Researcher: The target is a SnoaL-like domain-containing protein from Sphingomonas.

Target sequence: MTDNYSLLRETADHIALSRLIDSYARAIDRCDLALLRSLYADDAIHDHGAMFCGGPDAFAAFIGNTMHALVSHHFMGNRLLDITGDQATGETYAINSHVIAPGTADARDYIAGGRYLDRFRRTDAGWRITHRTRVIDWSHERPHQPGSTAAGLAIGGKWPDDASYAFLGGTIRA

Starting minibinder: MLTKEQKKRQKKMLKKIRKKVKKMAKKAGLDDPQAVALFIIAARVLSRSGNPNLDQVDSIVERAFGIMLSHF

Backbone model:
């Protein structure tokens, strides 16, 4: 018989880990570097092989120096989490959609389907990523054909200008 | 199959791509492994581009950089 305290703790851990995973999409797509940094433990490794491998401060700086050049939209999907005490592992399916060279004649759509493989640790401040890597399963690339965007809709932006910051009032955190 | 002249042109293209990759890596603060990764992606873009002209070097490298960034 599973004790109710242990079940509630495991349920809360699943929710907290899912918020951490979903917050990555927001942090990357908005270039919200403080949010991005907050997702990682101080000793964490972000490992995209030769494309980037390093600690969370270096990763946040790299994102800040580079990702403003793209329009991006991460869709973080189904996940499998394995929680053991103060440690966890995860596999998260994701579709990362991008416009490369937006607003130019050379603009291209690049869409990468794949998975994030994560290790997590429970800290005094909550769950944090300790290791992240990305596995690519497929990608598509084509010339960007801008759709007819309805006039008057708020257009997605980077931190701090995206409408979500004013609307949500800073209540989203890891 | 590439002719001798086509192989010469591809070699010249790769040399120009390598120079542009070095410039972009410095501008973006990339380390040496990242610059090598960018060059490999640019070489793959080149191989899928048929027979591009030398004036397309900047576009090839910009596209490769965008692809690299799209995996995060």
């Amino acid at each position: 018989m599973t004790d109710n305290y242990s079940l509630l703790r495991e349920t809360a851990d699943h929710i907290a880990l899912s918020r951490l995973i979903d917050s990555y999409a927001r942090a990357i797509d908005r270039c919200d570097l403080a949010l991005l940094r907050s997702l990682y433990a101080d000793d964490a490794i972000h490992d995209h092989g030769a494309m980037f491998c390093g600690g969370p401060d270096a990763f946040a700086a790299f994102i800040g120096n580079t990702m403003h050049a793209l329009v991006s939209h991460h869709f973080m999907g189904n996940r499998l989490l394995d929680i053991t005490g103060d440690q966890a592992t995860g596999e998260t399916y994701a579709i990362n959609s991008h416009v490369i060279a937006p607003g130019t004649a050379d603009a291209r759509d690049y869409i990468a389907g794949g998975r994030y493989l994560d290790r997590f640790r429970r800290t005094d401040a909550g769950w944090r990523i300790t290791h992240r890597t990305r596995v690519i399963d497929w990608s598509h690339e084509r010339p960007h054909q801008p759709g007819s965007t309805a006039a008057g809709l708020a257009i997605g932006g980077k931190w701090p200008d995206d409408a979500s910051y004013a609307f949500l009032g800073g209540t989203i955190r890891a | 199959m590439l002719t001798k002249e086509q192989k010469k042109r591809q070699k010249k293209m790769l040399k120009k791509i390598r120079k542009k990759v070095k410039k972009m890596a410095k501008k973006a603060g990339l380390d040496d492994p990242q610059a090598v990764a960018l060059f490999i992606i640019a070489a793959r873009v080149l191989s899928r581009s048929g027979n591009p002209n030398l004036d397309q070097v900047d576009s090839i490298v910009e596209r490769a950089f965008g692809i690299m960034l799209s995996h995060f």

Modeller: All structures and outcomes here are computed predictions, unverified by measurement.

Researcher: What do A28H, P33K and S70A do, in the binder's first, second and third helices respectively?

Modeller: The design ranks higher and becomes the incumbent. Binder Ala28 only grazes the target, whereas His28 hydrogen-bonds to the backbone of target Asn65. Ala70 keeps serine's backbone bond to target His98 and its contacts with His98 and Tyr110, so the hydroxyl seems dispensable. Lys33, like proline, just brushes target Ala50. The new bond may help, but no mutation is isolated.

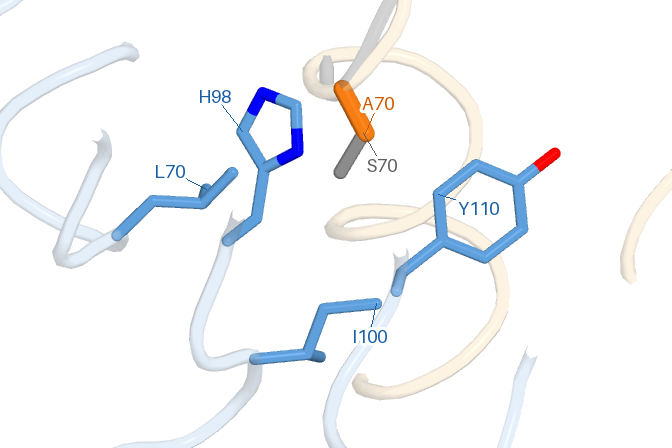
S70A beside target His98 and Tyr110, with the old side chain gray, the new one orange and target residues blue. Here and below, any dashes link polar atoms that lie close in one sampled model; some don't hold up in repeat predictions, and the text doesn't count them.

Researcher: What about R63Q, G66S and M68K in the third helix?

Modeller: It ranks far lower, and the model cannot place it reliably. In the incumbent, Arg63 forms a salt bridge with target Glu141, Met68 rests against target Met51 and Phe62, and Gly66 skims target Leu70 and Ile100. Removing the bridge, putting charge beside nonpolar groups or crowding the glycine site could each hurt.

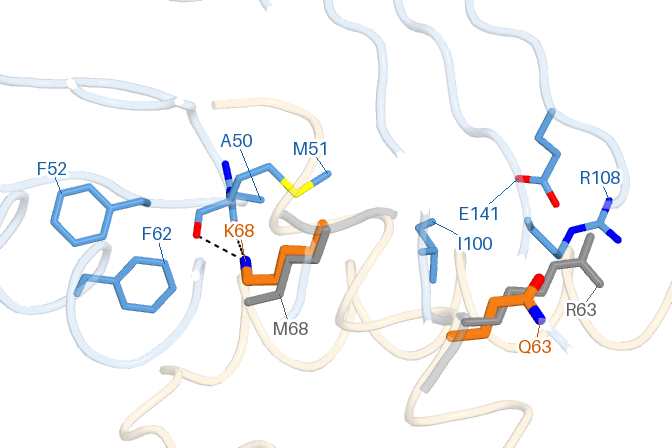
R63Q and M68K with target Met51, Phe62, Arg108 and Glu141.

Researcher: And H28Y and G66L, with F72T at the binder's C-terminus?

Modeller: By the model, binding is much less likely, and the arrangement is uncertain. The incumbent's Phe72 sits among target His46, His48, Met51, Phe52, Phe59 and Phe62, while its backbone hydrogen-bonds to target Tyr24, His74 and Tyr116. Small, polar threonine probably fills this aromatic pocket poorly, though the other mutations may contribute.

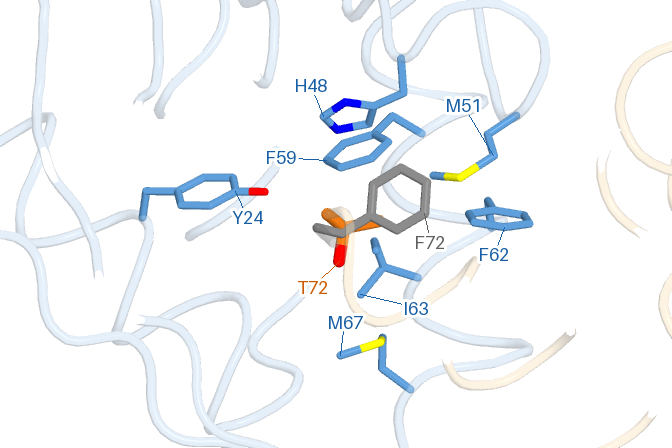
F72T with target Tyr24, His48, Met51, Phe59 and Phe62.

Researcher: How do M68K, A70E and F72L fare at that same end?

Modeller: They are predicted to destabilize the complex greatly. Without a dependable structure, I can only infer why. Lys68 brings charge to a hydrophobic contact, Glu70 adds bulk and charge where alanine fits against target His98 and Tyr110, and Leu72 lacks the aromatic ring.

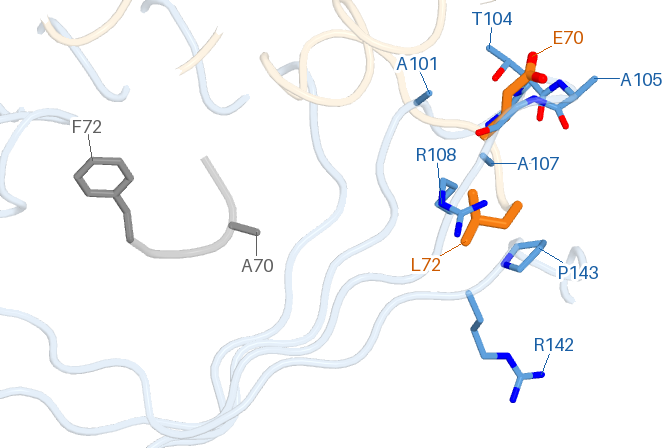
F72L and A70E laid onto the earlier design's pose, with target Ala101, Asp106, Arg108 and Arg142.

Researcher: What follows from G29K, in the loop after the first helix, with L69I and H71Q in the third?

Modeller: The modelled interaction gets stronger, and all three carry forward. Lys29 reaches target Asn65, where glycine has no lasting contact. Ile69 keeps leucine's contacts with target Thr66, Met67 and Leu70, though not Phe62. Gln71 gives up histidine's packing against target Tyr110 and Ile136, but retains hydrogen bonds to target His48 and Tyr110 and adds a backbone bond to target Arg134. Any of these could matter.

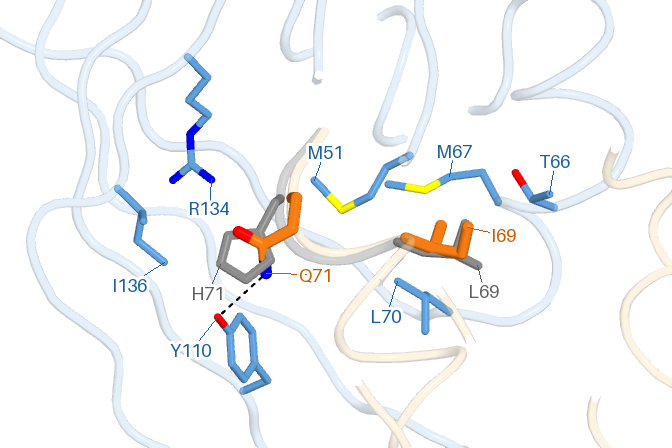
H71Q and L69I with target Thr66, Met67, Tyr110 and Arg134.

Researcher: What about L30F in that loop, with K33R and F72Y?

Modeller: This ranks far below the incumbent. Tyr72 keeps its backbone bonds and gains a hydrogen bond to the backbone of target Met51, but loses packing against Met51 and His46. The pocket may accommodate the hydroxyl poorly. Phe30 adds contact with target Thr66, while Arg33 only grazes target Ala50, and binder Lys29 and Ala37 lose their contacts. An extra hydrogen bond need not improve a design.

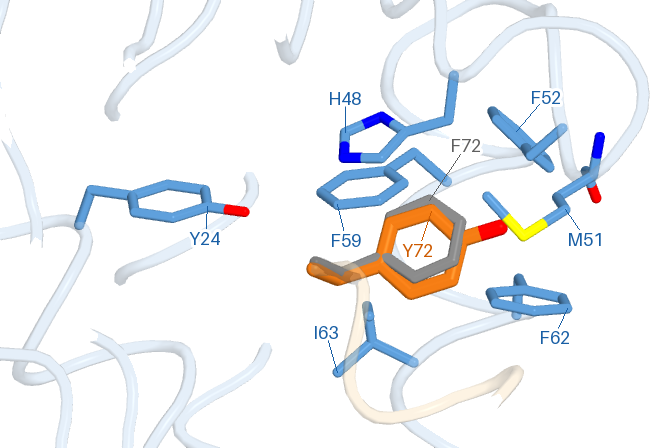
F72Y with target His48, Met51, Phe52 and Phe59.

Researcher: And K33V, G66L and M68I?

Modeller: The model finds binding far less likely and settles on no clear placement. Leucine may be too large where binder Gly66 passes target Leu70 and Ile100. Branched isoleucine may also fit target Met51 less well than flexible methionine, and Val33 replaces a lysine that touches target Ala50.

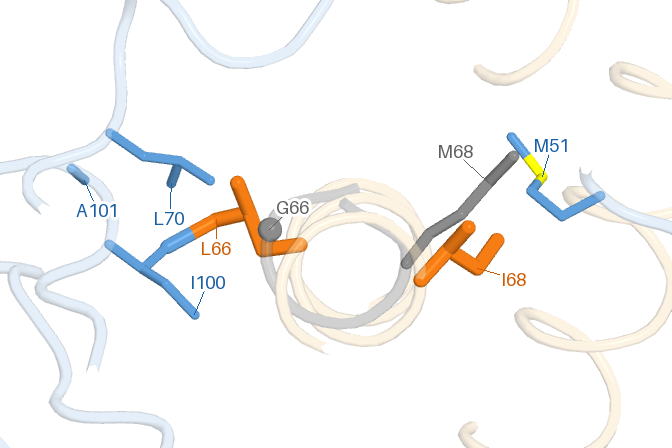
G66L and M68I with target Met51, Leu70, Ile100 and Ala101.

Researcher: How about I41Q in the second helix, S59A in the third, and F72L?

Modeller: The modelled interaction gets weaker. Leu72 stays in the pocket and reaches target Met67, but loses target His46, Met51 and Phe52 and the backbone bond to His74. Leucine therefore seems only a partial substitute for the ring. Ala59 makes closer contact with target Asp106. Neither residue at binder position 41 touches the target consistently, so contacts cannot explain any effect there.

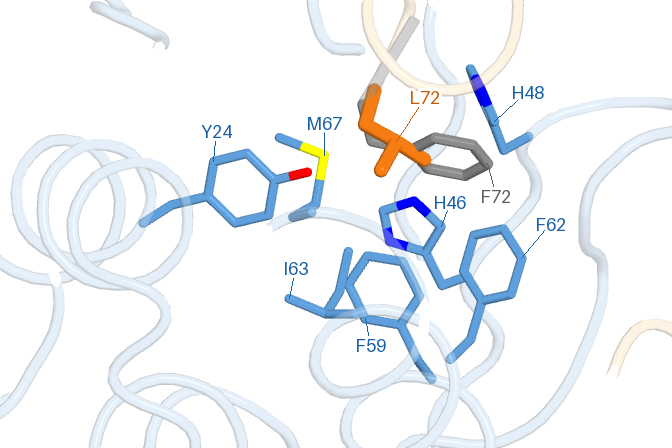
F72L with target His46, His48, Phe59, Ile63 and Met67.

Researcher: What do K29F and the second-helix mutations Q34K and I41A give?

Modeller: A design that ranks lower. Lys34 lies against target Phe52 and Phe62 but lacks glutamine's hydrogen bond to the backbone of target Met51, a plausible cost. Phe29 still meets target Asn65, Ala41 makes no lasting contact, and binder Leu30 and Ala37 lose theirs.

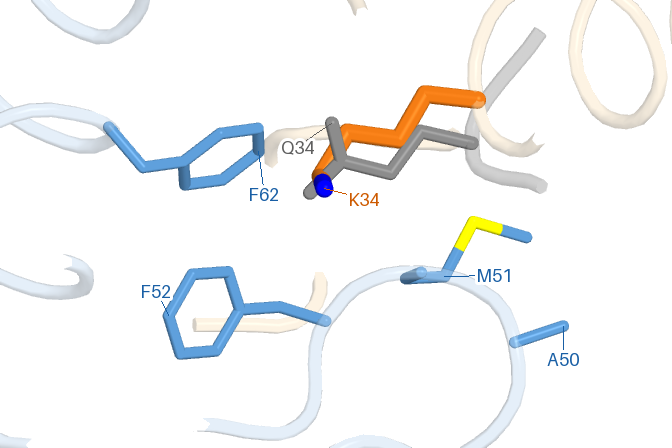
Q34K with target Ala50, Met51, Phe52 and Phe62.

Researcher: And I41V with F65I and A70V in the third helix?

Modeller: A large destabilization is predicted, with no trustworthy bound structure. The incumbent's Phe65 covers target Thr66 and Ala69, which isoleucine may do less well, and Val70 may crowd target His98 and Tyr110. Both replacements branch near the backbone, which can also be unfavorable in a helix.

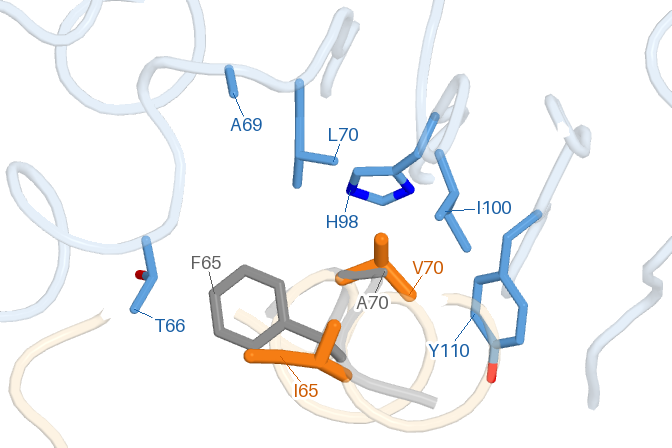
A70V and F65I with target Thr66, Ala69, His98 and Tyr110.

Researcher: What about K33A, E62V in the third helix, and F72P?

Modeller: The modelled interaction gets much weaker. Pro72 keeps backbone bonds to target Tyr24 and Tyr116, but its small ring meets only target Phe59 and Ile63, probably leaving the pocket underfilled. Ala33 loses target Ala50, and binder Leu30 and Ala37 also disengage. Val62, like glutamate, hardly reaches target Ile100.

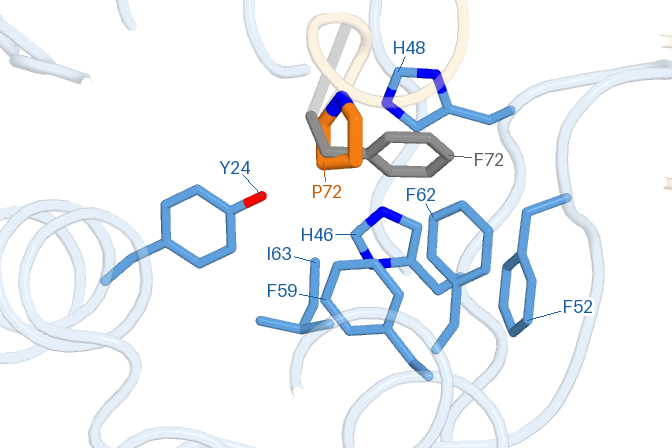
F72P with target Tyr24, His48, Phe59 and Ile63.

Researcher: How do R18K in the first helix, A37V in the second, and E62V fare?

Modeller: They are predicted to stabilize the complex, making this the incumbent. Val37 keeps alanine's contact with target Ala50 and extends to Met51, a suitable partner for a larger nonpolar group. Binder position 18 has no persistent contact before or after, and Val62 only skims target Ile100 and Ala101. The contacts suggest a role for Val37 without separating it from the others.

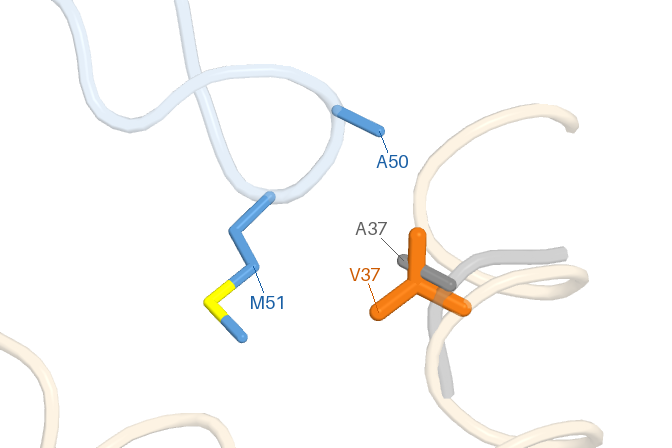
A37V with target Ala50 and Met51.

Researcher: What happens with Q34R, plus R63I and I67V in the third helix?

Modeller: The design ranks much lower. Arg34 shifts the hydrogen bond from the backbone of target Met51 to that of Ala50. Ile63 removes a like-charge pairing with target Arg108, but also the salt bridge to target Glu141, which binder Arg48 takes up. Val67 still touches target Tyr110, while binder Met68 loses target Met51. The substitute bridge apparently cannot offset the combined changes.

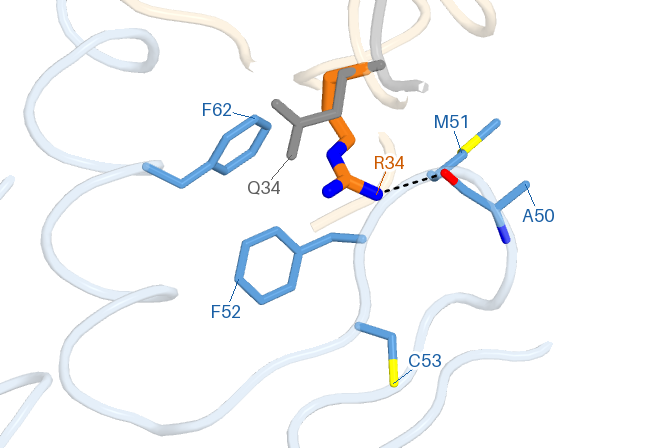
Q34R with target Ala50, Met51 and Phe62.

Researcher: And R63A, G66A and F72Y?

Modeller: Binding becomes far less likely by the model, which leaves the binder's position unresolved. Ala63 cannot form a salt bridge with target Glu141, Ala66 adds a methyl near target Leu70 and Ile100, and Tyr72 again adds a hydroxyl to the pocket-filling ring. Each is a possible cause.

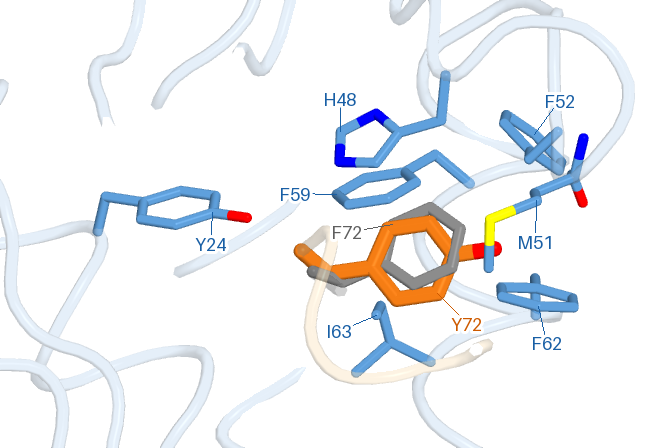
F72Y with target Tyr24, His48, Phe52 and Phe62.

Researcher: What about L30I, F65N and F72H?

Modeller: These rank far below the incumbent and yield no reliable geometry. Binder Leu30 has only glancing contacts, but Phe65 lies against target Thr66 and Ala69, and Phe72 fills the pocket. Asparagine and histidine are smaller and more polar, so both probably sacrifice hydrophobic contact.

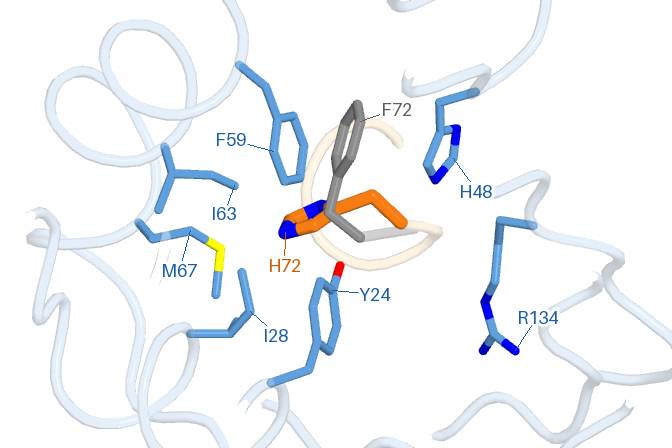
F72H with target Tyr24, His48, Phe59 and Ile63.

Researcher: Which design is best overall?

Modeller: The one carrying R18K, A28H, G29K, P33K, A37V, E62V, L69I, S70A and H71Q. It ranks far above the start, and its interface is predicted with confidence.

Its sequence: MLTKEQKKRQKKMLKKIKKKVKKMAKKHKLDDKQAVVLFIIAARVLSRSGNPNLDQVDSIVVRAFGIMIAQF

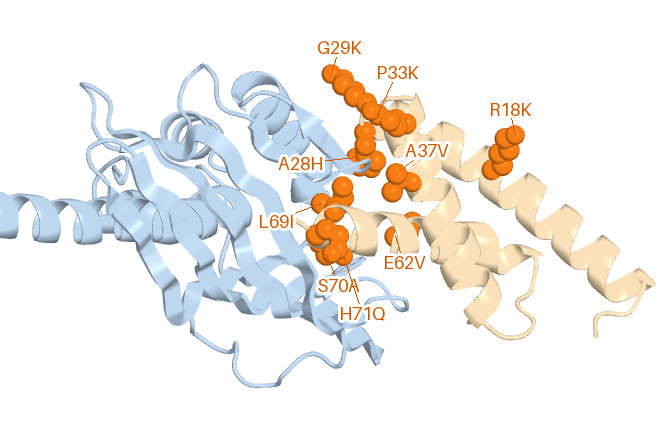
The final complex, with the target pale blue, the binder pale orange and side chains that differ from the start as orange spheres.

Researcher: What does this target want from a binder?

Modeller: The predictions favor a terminal Phe72 in the target's aromatic pocket, its backbone bonded to target Tyr24, His74 and Tyr116. Along the binder's third helix, they favor hydrophobic Phe65, Ile67, Met68 and Ile69, small Gly66 and Ala70, hydrogen-bonding Gln71, and Arg63 opposite target Glu141. Elsewhere, binder His28 and Gln34 supply hydrogen bonds to the target backbone, Lys29 reaches target Asn65, and nonpolar Val37 covers target Ala50 and Met51.

Because the mutations come in groups, each preference is an inference. Still, the predictions argue against replacing binder Phe72 or Phe65, enlarging positions 66 or 70 beyond a snug fit, putting charge at 34, 68 or 70, and removing the positive charge at 63.